# Design review: a minibinder against an oyster zinc-binding loop region

The starting design was a helical, 76-residue minibinder that rested its third and fourth helices against the zinc-binding loop region of a homing endonuclease domain-containing protein from Crassostrea gigas. All structures and binding effects here were computed, not measured.

Target sequence: MEDFFEQLRLRILEKSEIQGGPGGCFVWKGATTAHGYGVLRVRWPEEGPKFERVHRAILMAQMRLTRSQFPGGNLEVSHLCHKKLCVNAAHLVLETHEVNQERNHCKAQGFCCRAHHPHCILPCN

Starting binder: QSQKEVLEELIKLLKDGTRGKKIIKDMYNILIKNGDFSKKQKKVIIKIAIRLFKEYGDESDSIFDLFNALIDFLSQ

Co-folded model of the target and the binder:
């Protein structure tokens, strides 16, 4: 189990490159969808092969949660840095779709509104 | 959840007028007429399904999961 999650994490990072900026984004260089999100096929030990969004997969690996254990429902993994291809787990948060959509307002303004926790990785005035 | 049901749900969720919906409808019609996909058909159809997944799979979590299920069926 630990080897699986560490191997998944290393596989994702191996296909990613460090970019500069606050906190340091780690940018996925593998396959993408039409909407610009990274995808990869993960061979889960009990669920078998599944396509996963890469930013979701890196957070699963860090949290050591399988597909069935990972929070579902109306929760999704959002980018605090607003970079769709970032796989730095410190830049990712589980939150509702509504909160994620609210963060797009901050992205458009270039400033953190301070209403969301954790804050966006943007200047907070 | 059956292969037929996965295709039916994708048809309901994909936007009318898109090429992706038309292709999924065509797959469904083949399945209904023949009862199954042949091994040779599956090899061709799975490549199409992966292309459609990359193109439409991010539209919702439901569509993402349905494409995973379709690709799983075609991989068997």
């Amino acid at each position: 189990m630990e080897d699986f999650f560490e191997q998944l994490r290393l596989r994702i990072l191996e296909k990613s490159e460090i970019q500069g900026g606050p906190g340091g984004c780690f940018v996925w260089k593998g396959a993408t969808t039409a909407h610009g999100y990274g995808v990869l096929r993960v061979r889960w030990p009990e669920e078998g092969p599944k396509f996963e969004r890469v930013h979701r997969a890196i957070l699963m690996a860090q949290m050591r949660l399988t597909r069935s254990q990972f929070p579902g429902g109306n929760l999704e993994v959002s980018h605090l840095c607003h970079k769709k291809l970032c796989v730095n787990a410190a830049h990712l948060v589980l939150e509702t779709h509504e909160v994620n959509q609210e963060r797009n307002h901050c992205k458009a303004q270039g400033f953190c509104c301070r209403a969301h926790h954790p804050h966006c990785i943007l200047p907070c005035n | 959840q059956s292969q037929k049901e996965v295709l039916e749900e994708l048809i309901k969720l994909l936007k009318d007028g898109t090429r992706g919906k038309k292709i999924i409808k065509d797959m469904y019609n083949i399945l209904i007429k023949n009862g199954d996909f042949s091994k040779k058909q599956k090899k061709v159809i799975i490549k199409i399904a992966i292309r459609l997944f990359k193109e439409y799979g991010d539209e919702s979590d439901s569509i993402f999961d349905l494409f995973n299920a379709l690709i799983d069926f075609l991989s068997q």

The binder's I50, F53, F64, N68 and I71 gathered around F51, on a target strand, and N68 also hydrogen-bonded to that residue's backbone. Binder K54 and D58 met the target loop spanning T33 to H35. Acidic binder residues formed salt bridges: D58 and D61 with target R53, D65 with target R67, and D72 with target K50.

Each variant was made from the baseline, meaning the best design so far, and compared with it.

## 1. S60D and N68D

Predicted affinity fell sharply with S60D and N68D. Binder S60 had only grazed target R53, whereas N68 had lain against target K50 and F51. No reliable pose emerged. Aspartate lacks asparagine's hydrogen-bond donor, which may have cost the bond to the target backbone. The starting design remained the baseline.

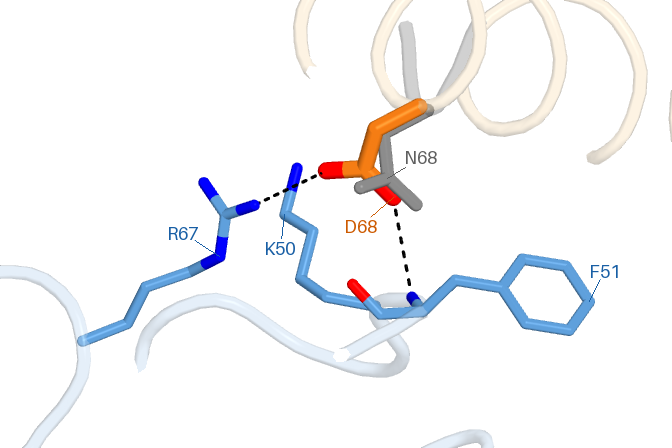
N68D beside target K50, F51 and R67, with the old side chain gray, the new one orange and target residues blue. The close-ups each come from a single predicted structure, whose polar contacts are dashed; the text counts only contacts that most of the models share.

## 2. F53I and D65L

F53I with D65L was predicted to impair binding severely and was dropped. The pair removed an aromatic ring from target V39 and F51 and an acid from target R67. With the binder's placement uncertain, either loss could have been responsible.

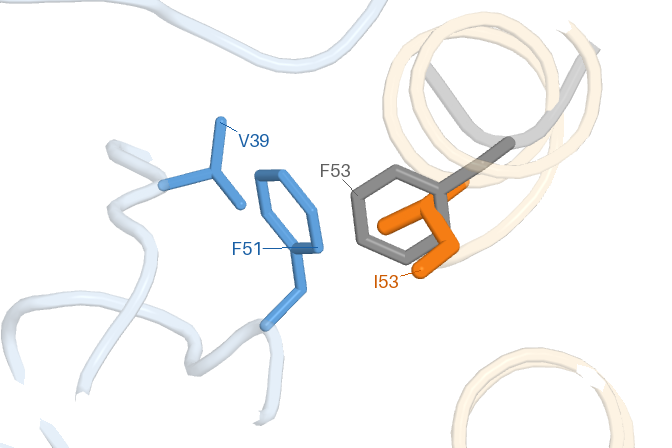
F53I with target V39 and F51.

## 3. K54V and D58K

K54V and D58K lowered predicted affinity steeply, leaving the baseline in place. Binder K54 had made a backbone hydrogen bond with target A34, while D58 had bonded to target T33 and R53. No dependable complex was modelled, but lysine at 58 plausibly repelled the arginine.

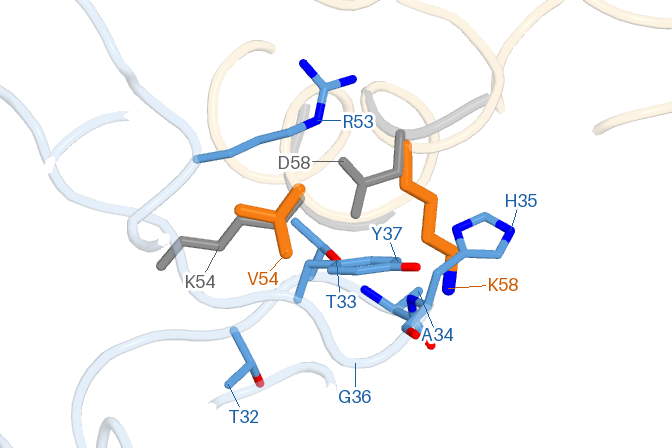
K54V and D58K overlaid on the earlier pose, with target T33, A34, H35 and R53.

## 4. D58T and D61L

A large fall in predicted affinity ruled out D58T with D61L. Both acids that had paired with target R53 were gone, perhaps leaving its charge uncompensated, and the binder found no clear position.

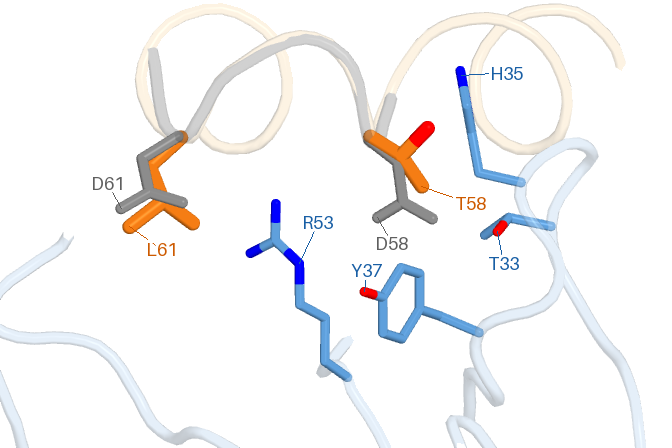
D58T and D61L overlaid on the earlier pose, with target T33, H35, Y37 and R53.

## 5. K15D and I46R

K15D and I46R left predicted affinity essentially unchanged and were not kept. Neither binder position touched the target consistently, before or after, which probably explains why the charge changes were tolerated.

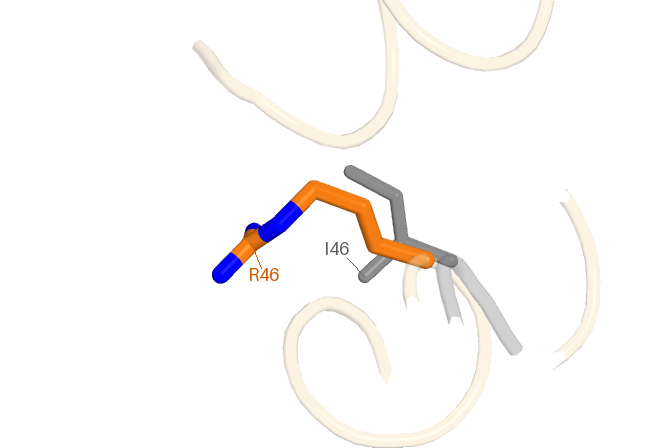
I46R, with no target residue near enough to draw.

## 6. E59M and I71V

With E59M and I71V, predicted affinity fell far below the baseline, which stood. Binder E59 had only brushed target H35, while I71 had pressed against target F51. The shorter valine may have loosened that packing, though there was no trustworthy pose to inspect.

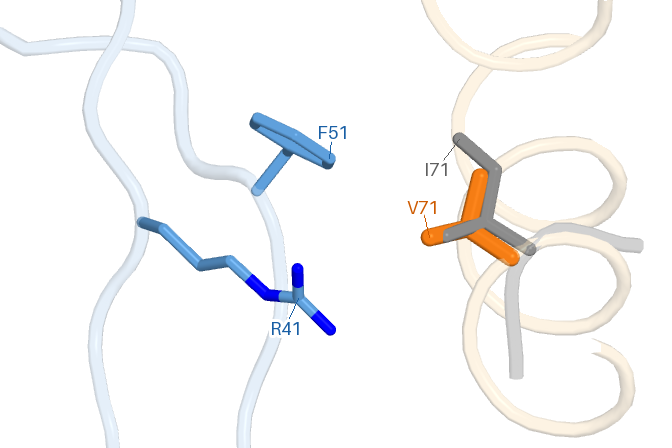
I71V with target R41 and F51.

## 7. E59D and D65N

Predicted affinity held about level with E59D and D65N, so the baseline stayed. Binder D59 still skimmed target H35, but N65 gave up the salt bridge to target R67, and binder N68 lost its packing against target K50. Those contacts appeared dispensable in this setting.

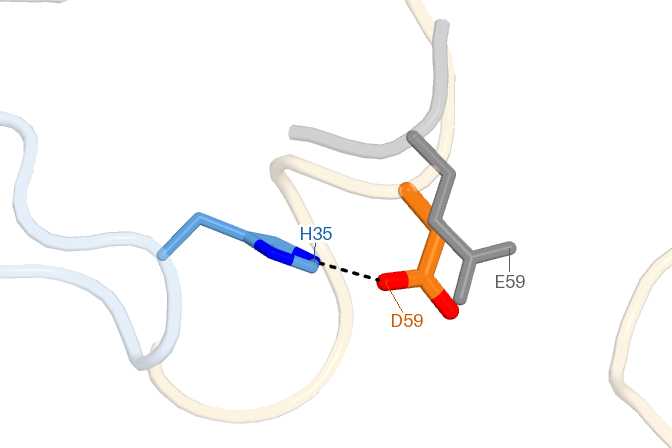
E59D beside target H35.

## 8. S60T and D65E

S60T and D65E raised predicted affinity greatly, and the variant became the baseline. Binder T60 grazed target R53 as serine had, and E65 kept the salt bridge to target R67. Glutamate's longer reach may have suited that bridge, but the unchanged contacts did not explain the gain or single out either mutation.

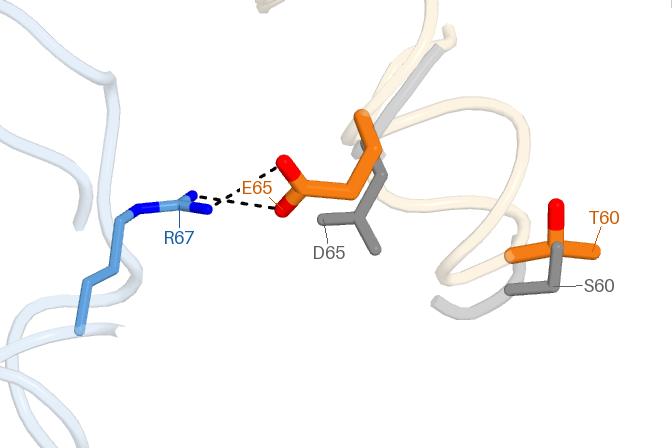
D65E and S60T with target R67.

## 9. F64L and E65Y

F64L and E65Y were predicted to impair binding heavily and were discarded. Binder F64 had spanned target F51, E52 and R53, a surface that leucine might cover poorly, and tyrosine offered target R67 no negative charge. The bound arrangement was unresolved.

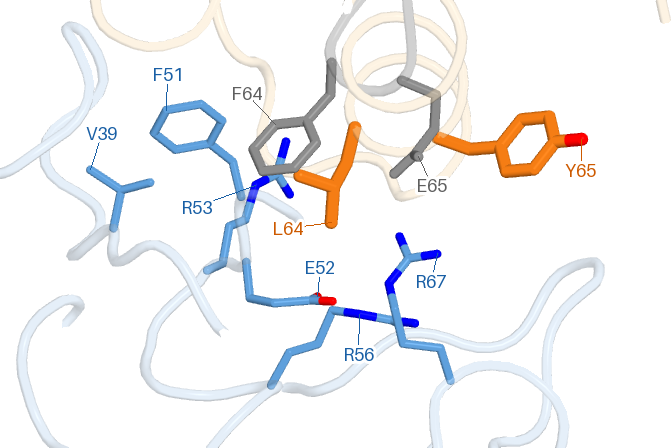
F64L and E65Y with target F51, E52, R53 and R67.

## 10. I45F and F53M

Predicted affinity rose with I45F and F53M, and both were carried forward. Binder position 45 made no lasting target contact in either form. M53 retained the packing against target F51 but not V39, and binder D58 lost its salt bridge to target R53. These losses did not account for the improvement; a better fit within the binder was one possibility.

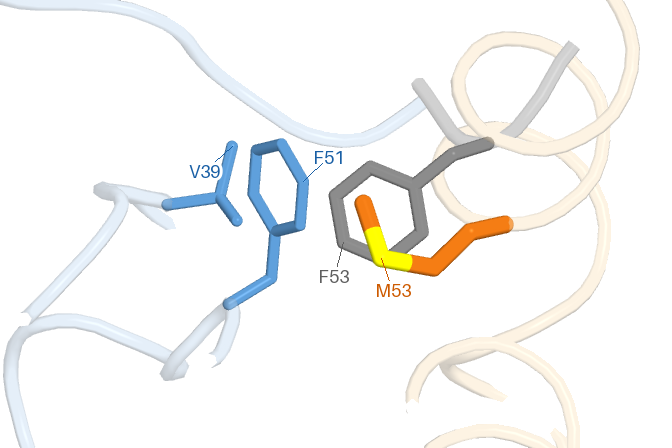
F53M with target V39 and F51.

## 11. F64Y and N68H

F64Y with N68H sent predicted affinity down sharply and was rejected. Both original residues had contacted target F51. An added hydroxyl and a ring in place of an amide may have disturbed the packing or the backbone hydrogen bond, although no credible pose showed how.

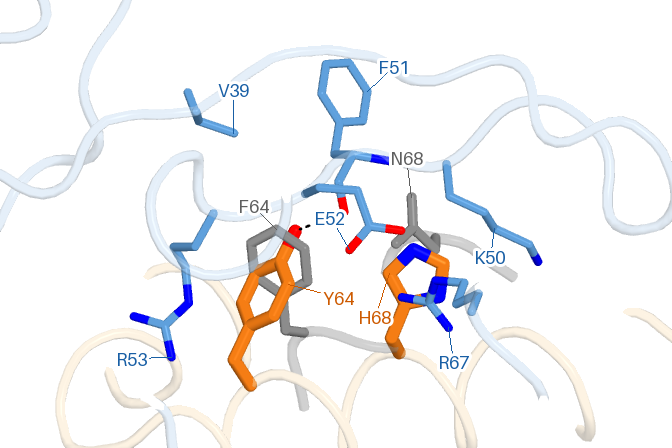
F64Y and N68H with target K50, F51, E52 and R53.

## 12. M53A and D58Y

M53A and D58Y were predicted to impair binding greatly, and the baseline stayed. The binder could not be placed reliably. Alanine removed most of a side chain that had touched target F51, while tyrosine put a bulky ring where aspartate had hydrogen-bonded to target T33.

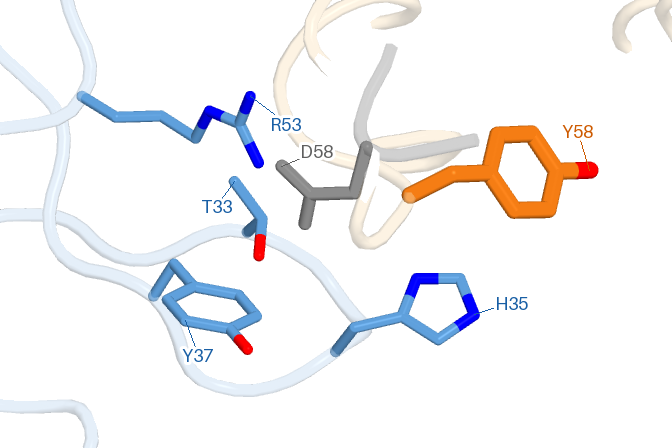
D58Y with target T33, H35, Y37 and R53.

## 13. D61R and D72G

Predicted affinity plunged with D61R and D72G, and neither was kept. The original acids had paired with target R53 and K50, respectively. No settled pose resulted; beyond removing those bridges, arginine could have introduced repulsion, and glycine could have destabilized the binder's fourth helix.

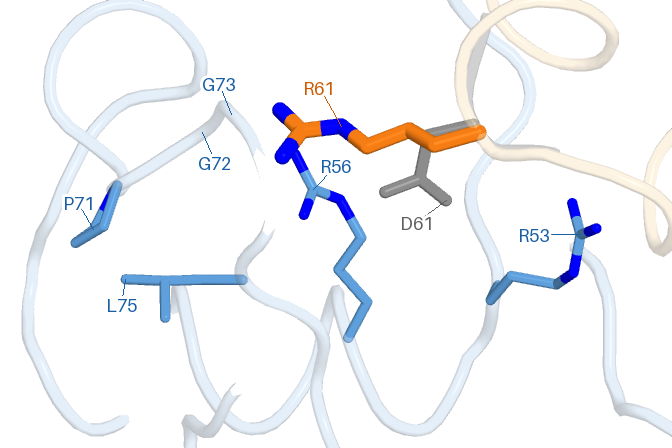
D61R with target residues including R53, R56 and L75.

## 14. E55H and D58N

E55H with D58N caused a large fall in predicted affinity and was set aside. Binder H55, like the glutamate, lightly touched target A34 and H35. N58 lay against target T33, H35 and now Y37, but lacked the hydrogen bond to T33. That loss may have outweighed the added packing, which included binder F64 against target V39, although E55H could also have contributed.

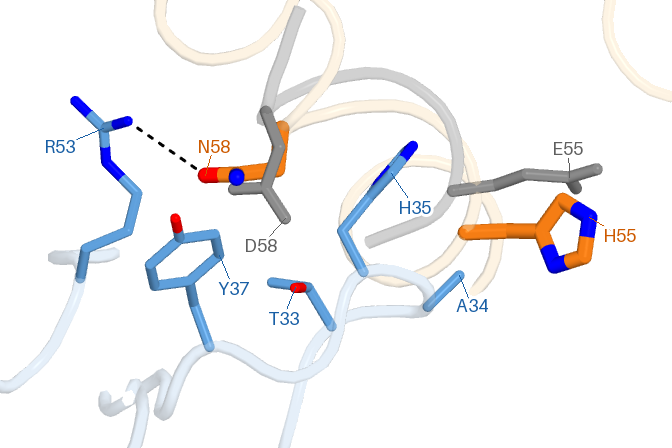
D58N and E55H with target T33, A34, H35 and Y37.

## 15. E65W and I71M

E65W and I71M were predicted to impair binding badly, so the baseline held. Binder M71 still met target F51, while W65 exchanged the salt bridge for packing against target E52 and R67. Since variant 7 had tolerated losing that bridge, tryptophan's bulk or methionine's different shape may have mattered more than charge alone.

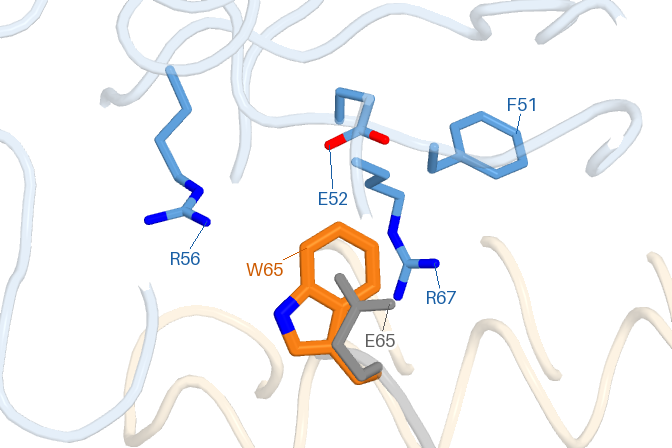
E65W with target F51, E52, R56 and R67.

## 16. M53N and F64M

Predicted affinity fell steeply with M53N and F64M, which were not retained. The pair put a polar amide at one position facing target F51 and removed the aromatic ring from another. This probably weakened the hydrophobic cluster, but the pose was too uncertain to tell.

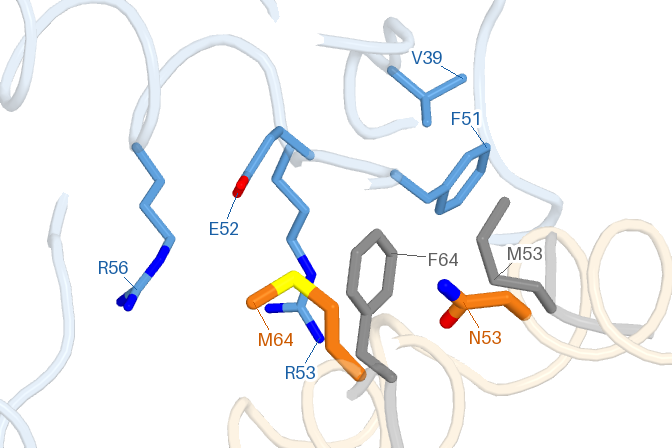
F64M and M53N with target V39, F51, E52 and R53.

## 17. D58Y and N68W

D58Y with N68W lowered predicted affinity drastically and was dropped. Large aromatics replaced the compact residues that had hydrogen-bonded to target T33 and F51. No convincing complex emerged, consistent with crowding or lost bonds.

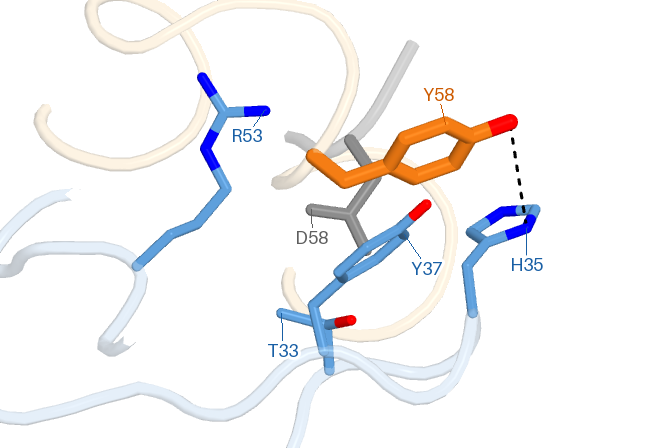
D58Y beside target T33, H35, Y37 and R53.

## 18. M53L and K54F

M53L and K54F were predicted to improve binding, and both entered the baseline. Binder L53 maintained the contact with target F51. K54 had touched target V39 and made a backbone hydrogen bond with target A34; F54 preserved both and also reached target A31, T32 and F51. A ring linking the target's loop and strands plausibly helped, though its effect was not separated from leucine's.

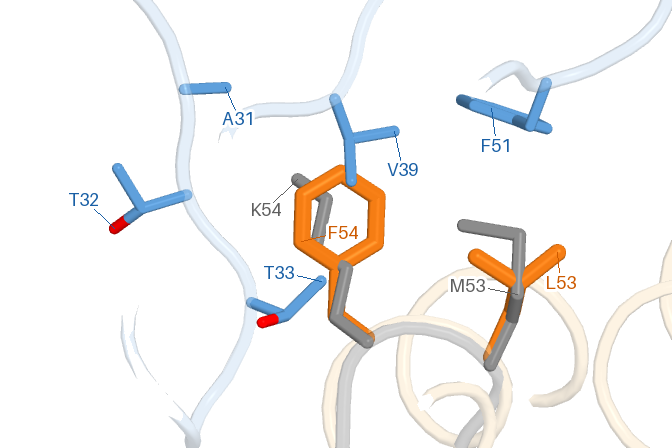
K54F and M53L with target A31, T32, T33, V39 and F51.

## The final design

Variant 18 was the best overall, with predicted affinity far above the start and a confidently modelled interface. Relative to the starting binder, it carried I45F, F53L, K54F, S60T and D65E.

Final binder: QSQKEVLEELIKLLKDGTRGKKIIKDMYNILIKNGDFSKKQKKVFIKIAIRLLFEYGDETDSIFELFNALIDFLSQ

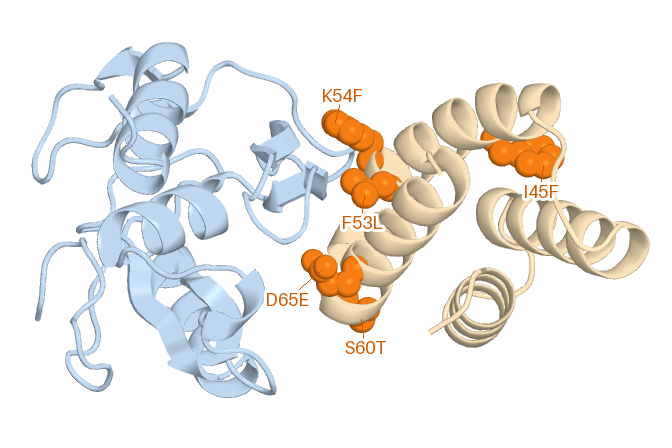
The final complex, with the target pale blue, the binder pale orange and side chains that differ from the start as orange spheres.

## What this target wants

Because mutations came in pairs, preferences at single positions remained inferences. The predictions favored a hydrophobic cluster around target F51, built from binder I50, L53, F54, F64 and I71. Position 53 accommodated phenylalanine, methionine or leucine, and phenylalanine at 54 extended the cluster to the target loop.

They also favored compact hydrogen-bonding residues: binder D58 for target T33, and N68 for the backbone of target F51. Around these, binder D61, E65 and D72 supplied acids for target R53, R67 and K50, respectively, although neutral asparagine was tolerated at 65 in an early baseline.

The predictions argued against positive charge at binder 58 or 61, bulky aromatics at 58, 65 or 68, and small or polar residues at 53. Even conservative replacements of binder D58, F64, N68 or I71 appeared only in variants with much lower predicted affinity, making these the residues to preserve first.